Biochemist: This site mixes greasy side chains and exposed backbone with lysines and arginines, so a binder has to cover hydrophobic surface without stranding polar groups. What is the target?

Structural biologist: A YD repeat-containing protein from Kitasatospora, possibly just one domain of it, and the binder is a nanobody. All structures and binding effects here come from computed models of the interface, not from measurement.

Biochemist: These are the sequences, numbered sequentially along each chain rather than by an antibody scheme.

Target: MKSADTEFTGGPLDGRVLPVLLGMTHSVPKVYRVPVPAHGDTPATTLVYRRAKEYGPKGRYRWRYEYDPEG

Starting nanobody: QVQLVESGGGSVQAGGSLRLSCAASGNISSNFVMGWFRQGPGKEREGVASIFSSSGKTYYTDSVKGRFTISQDNAKNTIYLQMNSLKPEDTAMYFCAGANHDYDDDGEEVATMYWGRGTQVTVSS

The best design so far serves as the parent of each variant. In the binder's CDR2, Ser50 rests against target Met1, and Tyr59 against Met1 and Lys2. Should I expect S50D/Y59K to leave binding intact, or change it?

Structural biologist: Change it, much for the worse, by prediction. No reliable pose emerges. Putting charges beside a methionine may be costly, but there are no contacts to confirm that.

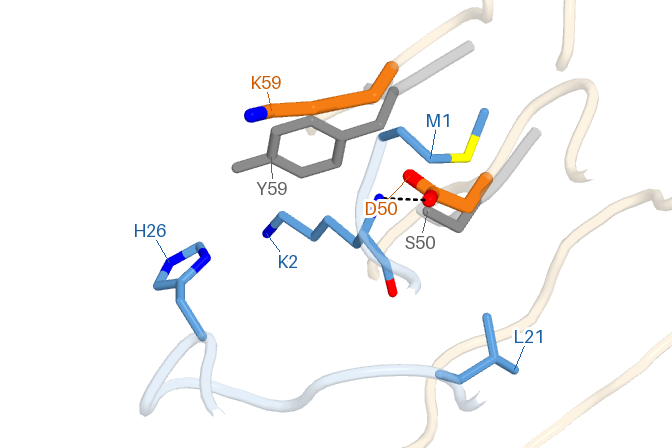
S50D/Y59K near target Met1, Lys2, Leu21 and His26, with old side chains gray, new ones orange and target residues blue. The close-ups each come from a single predicted structure, whose polar contacts are dashed; some don't hold up in repeat predictions, and the text doesn't count them.

Biochemist: Binder Glu108, in CDR3, lies against target Lys30 and forms a salt bridge with Arg51. If I combine it with position 50 in S50V/E108Q, does binding go down?

Structural biologist: No, predicted binding holds steady, so the parent stays. Val50 touches target Met1 and Leu21, while Gln108 keeps Lys30 but loses the salt bridge. Either that bridge matters little or the mutations offset each other.

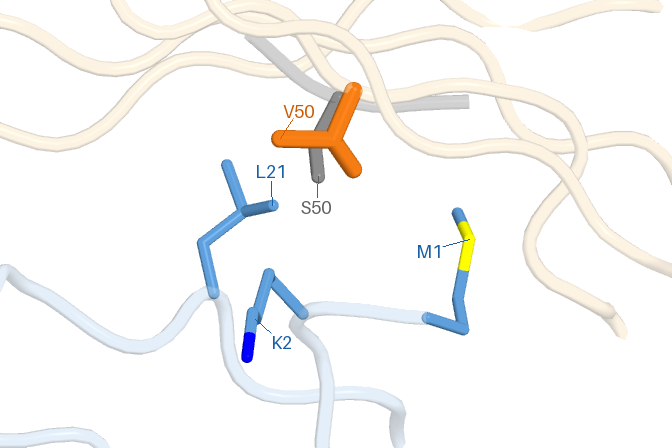
S50V beside target Met1, Lys2 and Leu21.

Biochemist: S50G/Y59F trims both CDR2 side chains over target Met1. Does it improve on the parent?

Structural biologist: No, modelled binding declines. Phe59 still covers target Met1 and Lys2, but Gly50 hardly reaches Met1, and binder Tyr60 loses its backbone hydrogen bond to that residue. The hold on the target's N-terminus seems looser.

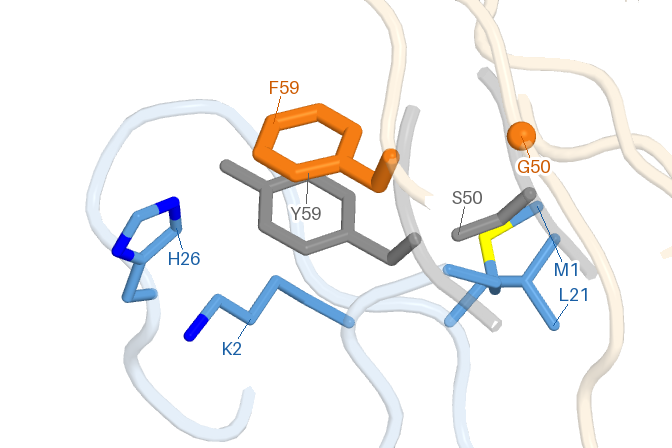
S50G/Y59F with target Met1, Lys2, Leu21 and His26.

Biochemist: Binder Tyr114 sits on target Pro35 at the end of CDR3. Is Y59M/Y114L, which replaces both that ring and the one over Met1 and Lys2, bad news?

Structural biologist: Yes, the prediction is worse. Met59 keeps only target Lys2, and Leu114 merely grazes Pro35. Flat rings probably cover these surfaces better than aliphatic chains do.

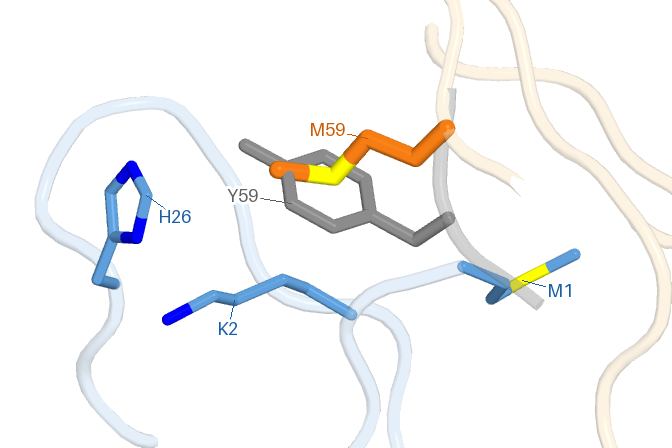
Y59M near target Met1, Lys2 and His26.

Biochemist: In CDR3, His101 touches target Leu22 and Gly23 and hydrogen-bonds to the backbone of Leu21 and Gly23. Binder Thr112 hydrogen-bonds to target Arg33 and touches Pro35. Does H101V/T112E change binding?

Structural biologist: Yes, it is predicted to be far worse, with no trustworthy pose. A glutamate near an arginine looks attractive on paper, but it does not rescue this pair, and I cannot tell which mutation does the damage.

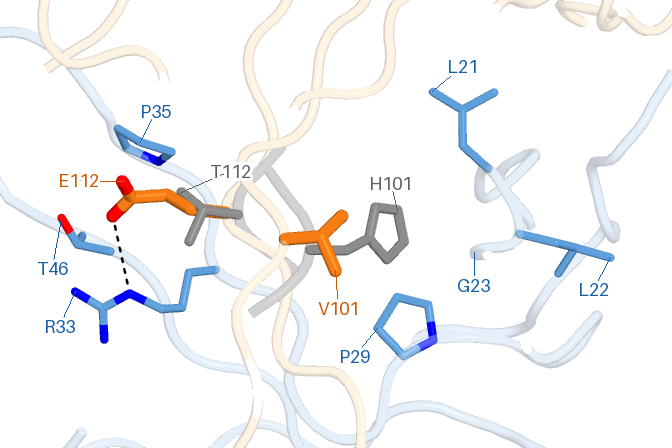
H101V/T112E among target Leu21, Leu22, Gly23, Arg33 and Pro35.

Biochemist: Gly35, in the binder's CDR1, scarcely meets target Leu21. With G35A/Y59F, which also alters the ring over Met1 and Lys2, does binding drop?

Structural biologist: No, it stays about level in the model, and we keep the parent. Ala35 reaches target Leu21, and Phe59 retains its contacts. The Tyr60 hydrogen bond goes again, so that loss alone seems not to explain S50G/Y59F. Suspicion there shifts toward Gly50.

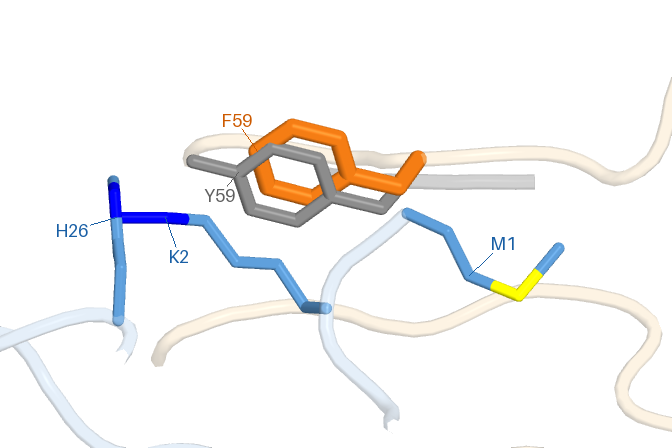
Y59F beside target Met1, Lys2 and His26.

Biochemist: Binder Glu109 hydrogen-bonds to target Thr25, touches Pro29, and pairs its backbone with Lys30 and Val31. Does S50Q/E109W, which also lengthens the side chain at Met1, bind better?

Structural biologist: No, computed binding falls. Gln50 gains a hydrogen bond to the target's Lys2 backbone, and Trp109 keeps the backbone pairing but loses Thr25. That polar contact may be worth more than the added bulk.

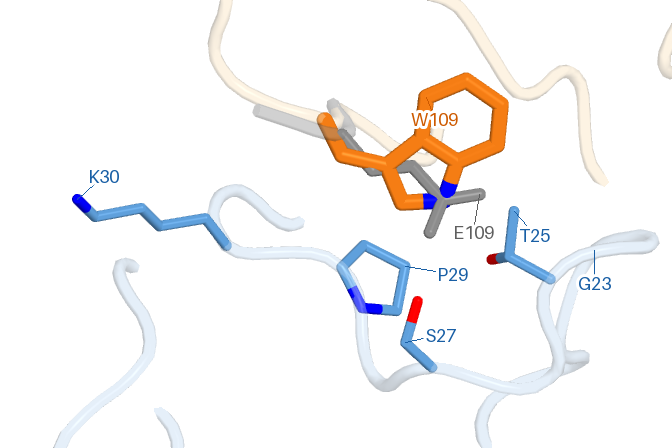
E109W near target Gly23, Thr25, Ser27, Pro29 and Lys30.

Biochemist: Binder Ala111 touches target Pro29 and pairs its backbone with Val31 and Arg33. Is H101F/A111V, which also replaces the histidine bonded to the Leu21 and Gly23 backbone, bad news?

Structural biologist: No, it is good news in the prediction, and this becomes the parent. Phe101 gives up those hydrogen bonds but lies against target Leu21, Leu22 and Gly23. Val111 keeps the pairing and adds Tyr32, while binder Glu109 gains bonds to the Gly23 and Met24 backbone. Fuller hydrophobic packing is a plausible cause, though neither mutation can claim it alone.

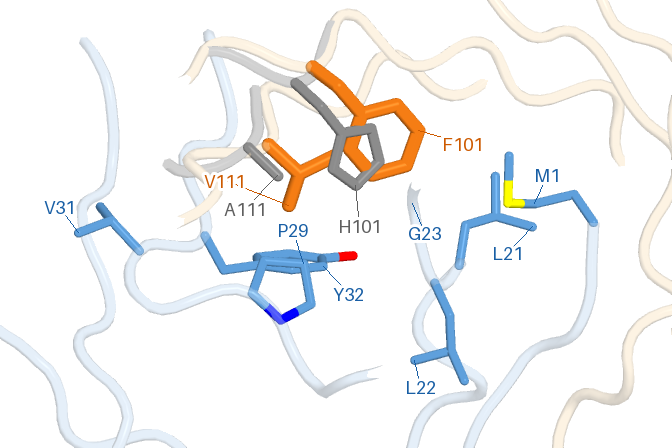
H101F/A111V with target Leu21, Leu22, Gly23, Pro29 and Tyr32.

Biochemist: Now binder Val111 sits against target Pro29 and Tyr32, and Tyr114 still covers Pro35. Does V111F/Y114Q leave binding intact?

Structural biologist: No, it is modelled as far worse, without a dependable pose. Phenylalanine might crowd the paired strands, and glutamine removes the ring from Pro35, but both explanations are guesses.

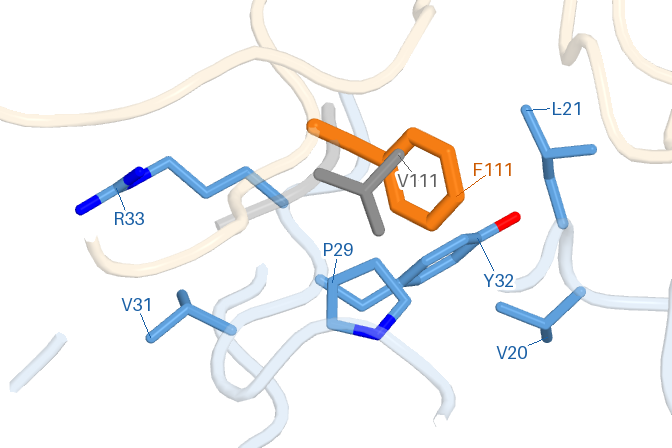
V111F among target Val20, Leu21, Pro29 and Tyr32.

Biochemist: Binder Phe101 covers target Leu21 through Gly23, while nearby Tyr103 only brushes Met24. If I introduce F101M/Y103S, does binding go down?

Structural biologist: Yes, the predicted drop is large. Met101 leaves that patch and barely reaches target Pro29, Ser103 makes no lasting contact, and binder Glu109 loses its bonds to the Gly23 and Thr25 backbone. Hydrophobicity alone may not substitute for a ring's shape.

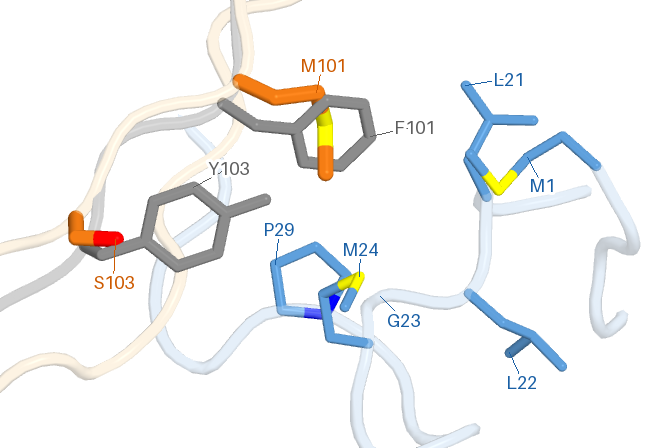
F101M/Y103S near target Leu21, Leu22, Gly23, Met24 and Pro29.

Biochemist: At the same positions, F101Y/Y103E keeps a ring at 101. Is that an improvement on the parent?

Structural biologist: No, computed binding declines sharply. Tyr101 hydrogen-bonds to the target's Leu21 backbone but packs only against Gly23. Glu103 finds no stable partner, and binder Glu109 again loses bonds. The hydroxyl may displace the ring, or Tyr103 may support the loop in ways its contacts do not reveal.

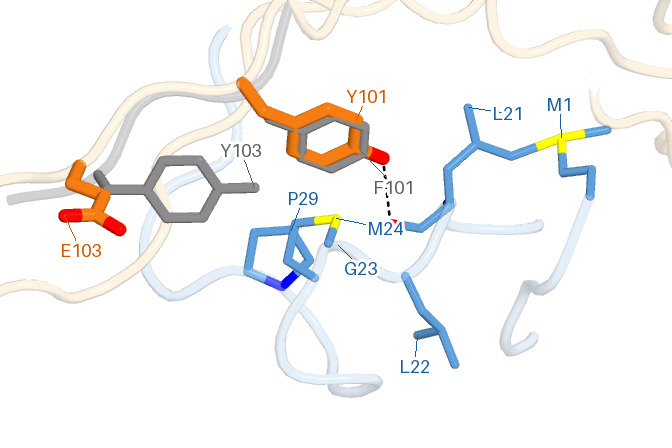
F101Y/Y103E near target Leu21, Leu22, Gly23 and Met24.

Biochemist: F101N/Y103W puts a small amide over target Leu21 through Gly23 and a larger ring by Met24. Is that bad news?

Structural biologist: Yes, very bad by prediction, and the binder has no convincing pose. That fits a need for Phe101, although Tyr103 has changed alongside it each time.

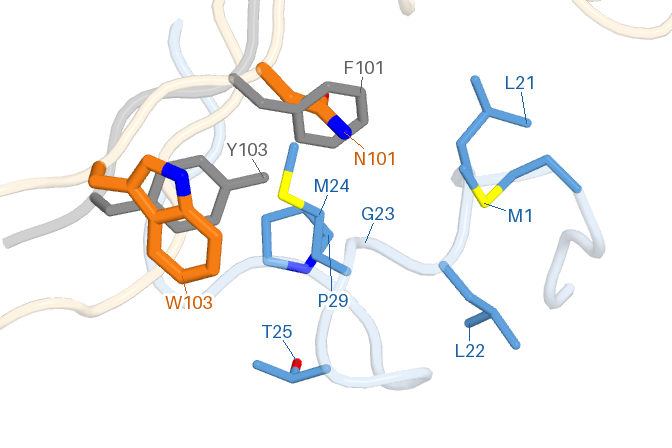
F101N/Y103W with target Leu21, Leu22, Gly23, Met24 and Thr25.

Biochemist: Y59G/F101Q leaves Tyr103 alone and replaces the rings on target Met1 and on Leu21 through Gly23. Should I expect a change?

Structural biologist: Yes, a large predicted loss, again with no credible pose. Stripping aromatic cover from both patches probably costs too much, though their shares cannot be separated.

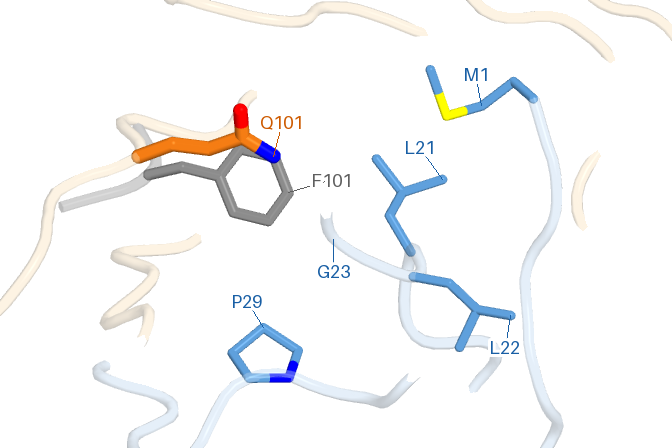
F101Q near target Met1, Leu21, Leu22 and Gly23.

Biochemist: In CDR3, Val110 lies on target Val31 and Arg33. Binder Met113 touches target Leu21 and Tyr32 and makes a backbone hydrogen bond with Arg33. Does V110I/M113Q lower binding?

Structural biologist: No, predicted binding goes up, and both mutations carry forward. Ile110 keeps the same neighbours. Gln113 loses the Arg33 bond but stays against target Leu21 and Tyr32, adds Val20, and hydrogen-bonds to the backbone of Pro19 and Leu21. An amide can satisfy exposed backbone while its stem still packs, which may explain the pair's gain.

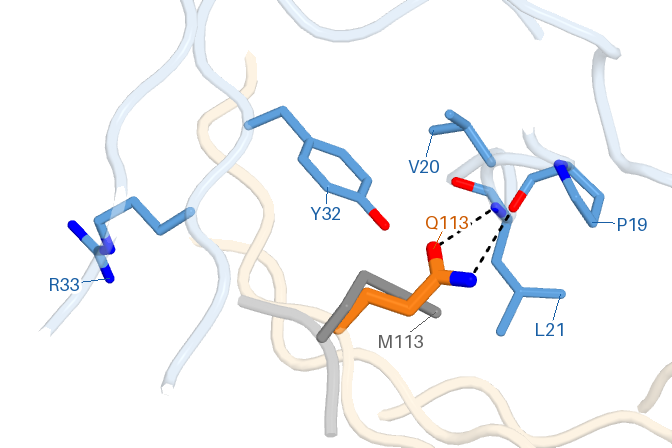
M113Q among target Pro19, Val20, Leu21, Tyr32 and Arg33.

Biochemist: I110V/V111L restores valine over target Val31 and Arg33 and enlarges the residue against Pro29 and Tyr32. Does it beat this parent?

Structural biologist: No, it is on a par in the model, so the parent stands. Val110 keeps its contacts and Leu111 adds target Leu21, while binder Phe52 loses Gly23 and Met24. Both positions seem to accept modest aliphatic changes. That hints that Gln113 drove the previous gain, without isolating it.

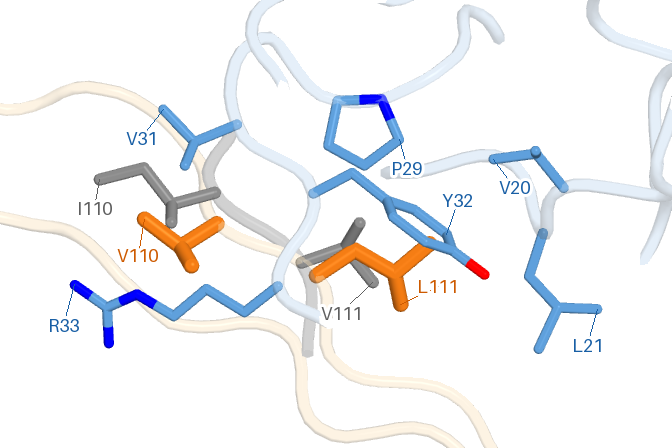
I110V/V111L with target Leu21, Pro29, Val31, Tyr32 and Arg33.

Biochemist: Binder Ser50 still touches target Met1, and Tyr59 now reaches Met1, Lys2 and His26. Is S50D/Y59L bad news?

Structural biologist: Yes, predicted binding is weaker. Asp50 hydrogen-bonds to the target's Met1 backbone, but Leu59 hardly touches Met1 and binder Tyr60 loses its bond there. The new polar contact apparently cannot make up for the missing ring.

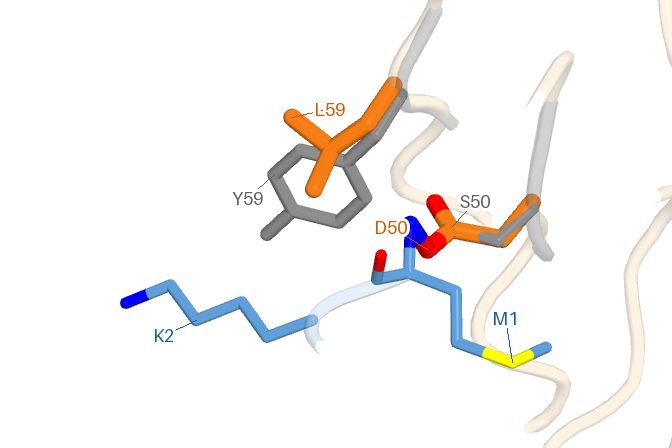
S50D/Y59L beside target Met1 and Lys2, with the old binder laid onto the new pose.

Biochemist: Binder Asp104, in CDR3, forms a salt bridge with target Lys30. Does Y59F/D104E, which also alters that N-terminal cover, leave binding intact?

Structural biologist: It does, as modelled, and the parent is unchanged. Glu104 preserves the bridge, and Phe59 holds target Met1 and Lys2 but loses His26. The ring at 59 appears more important than its hydroxyl.

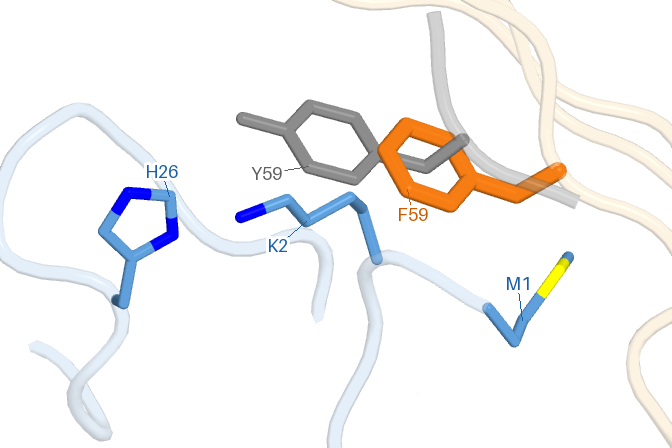
Y59F near target Met1, Lys2 and His26.

Biochemist: Phe52, in CDR2, rests on target Gly23 and Met24, while Gly98, at the base of CDR3, has only a glancing contact with Leu21. Does F52I/G98V reduce binding?

Structural biologist: No, it rises in the prediction, making this the parent. Ile52 keeps only target Met24, and Val98 still hardly meets Leu21, so the contacts do not explain the gain. Valine might steady the loop's base, but that is speculation.

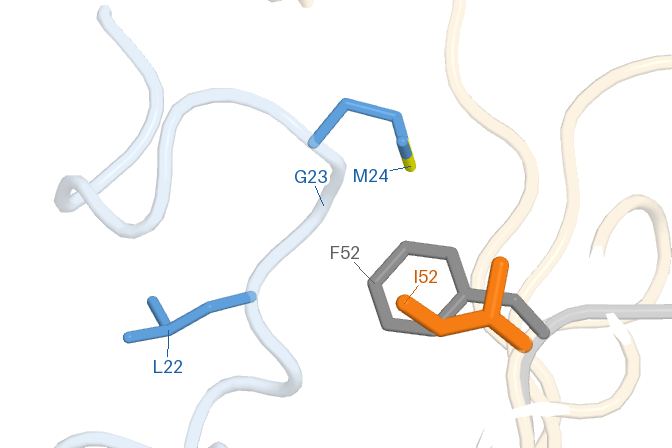
F52I beside target Leu22, Gly23 and Met24.

Biochemist: Val33, in CDR1, touches target Leu21. Binder Glu109 bonds to target Thr25, touches Pro29 and pairs with the Lys30 and Val31 backbone. Does V33G/E109K improve binding?

Structural biologist: No, the computed decline is large. Gly33 loses target Leu21. Lys109 hydrogen-bonds to the backbone of Leu22, Thr25 and Ser27, but its pairing with Val31 goes. Lost packing and a positive charge near a basic surface could each outweigh the new bonds.

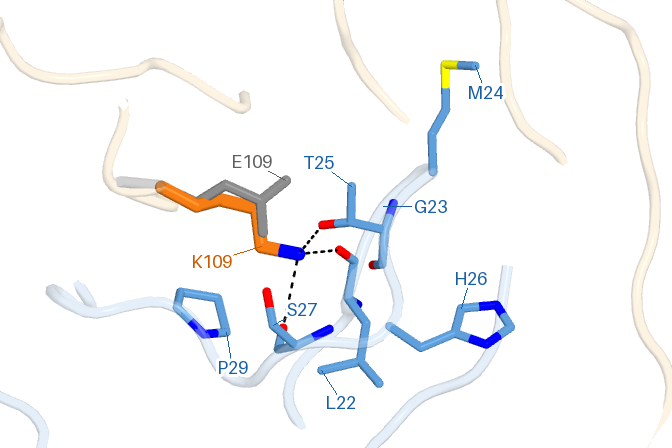
E109K near target Leu22, Thr25, Ser27 and Pro29.

Biochemist: Which design comes out best overall?

Structural biologist: The one carrying F52I/G98V/H101F/V110I/A111V/M113Q. Its modelled interface is confident, and its predicted binding is far better than that of the starting nanobody.

Final nanobody: QVQLVESGGGSVQAGGSLRLSCAASGNISSNFVMGWFRQGPGKEREGVASIISSSGKTYYTDSVKGRFTISQDNAKNTIYLQMNSLKPEDTAMYFCAVANFDYDDDGEEIVTQYWGRGTQVTVSS

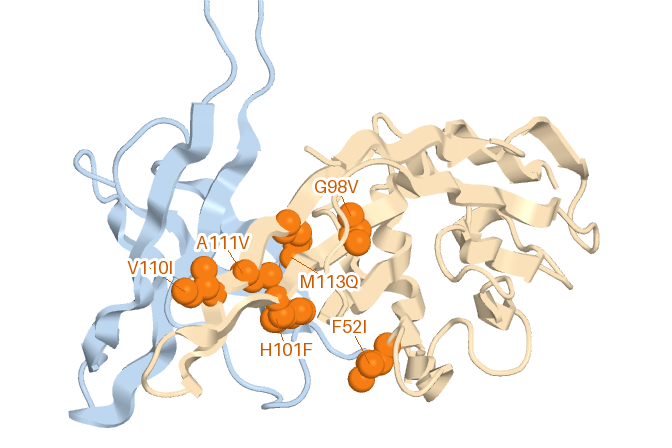
The whole final complex, with the target pale blue, the binder pale orange and side chains that differ from the start as orange spheres.

Biochemist: So what does this target want from a binder?

Structural biologist: The predictions favor a CDR3 that pairs its backbone with target Lys30, Val31 and Arg33 through binder positions 109 and 111. Along that stretch they favor glutamate at 109 for Thr25, medium aliphatic side chains at 110 and 111, and glutamine at 113 for the Pro19 and Leu21 backbone. Binder Thr112 and Tyr114 cover target Pro35, and an acid at 104 meets Lys30.

They also favor phenylalanine at 101 against target Leu22 and Gly23, and tyrosine or phenylalanine at 59 over Met1 and Lys2, with serine or valine at 50. Binder Val33 and Phe37 pack on target Leu21. Ile52 and Val98 help as a pair, for unclear reasons.

Avoid removing the rings at 59, 101 or 114, replacing Tyr103, putting an aromatic at 111, or swapping Glu109 for lysine or tryptophan. Every mutation came with a partner, so these preferences are inferences. Several variants gain a hydrogen bond yet are predicted to bind worse, so a new polar contact seems useful only when the surrounding packing survives.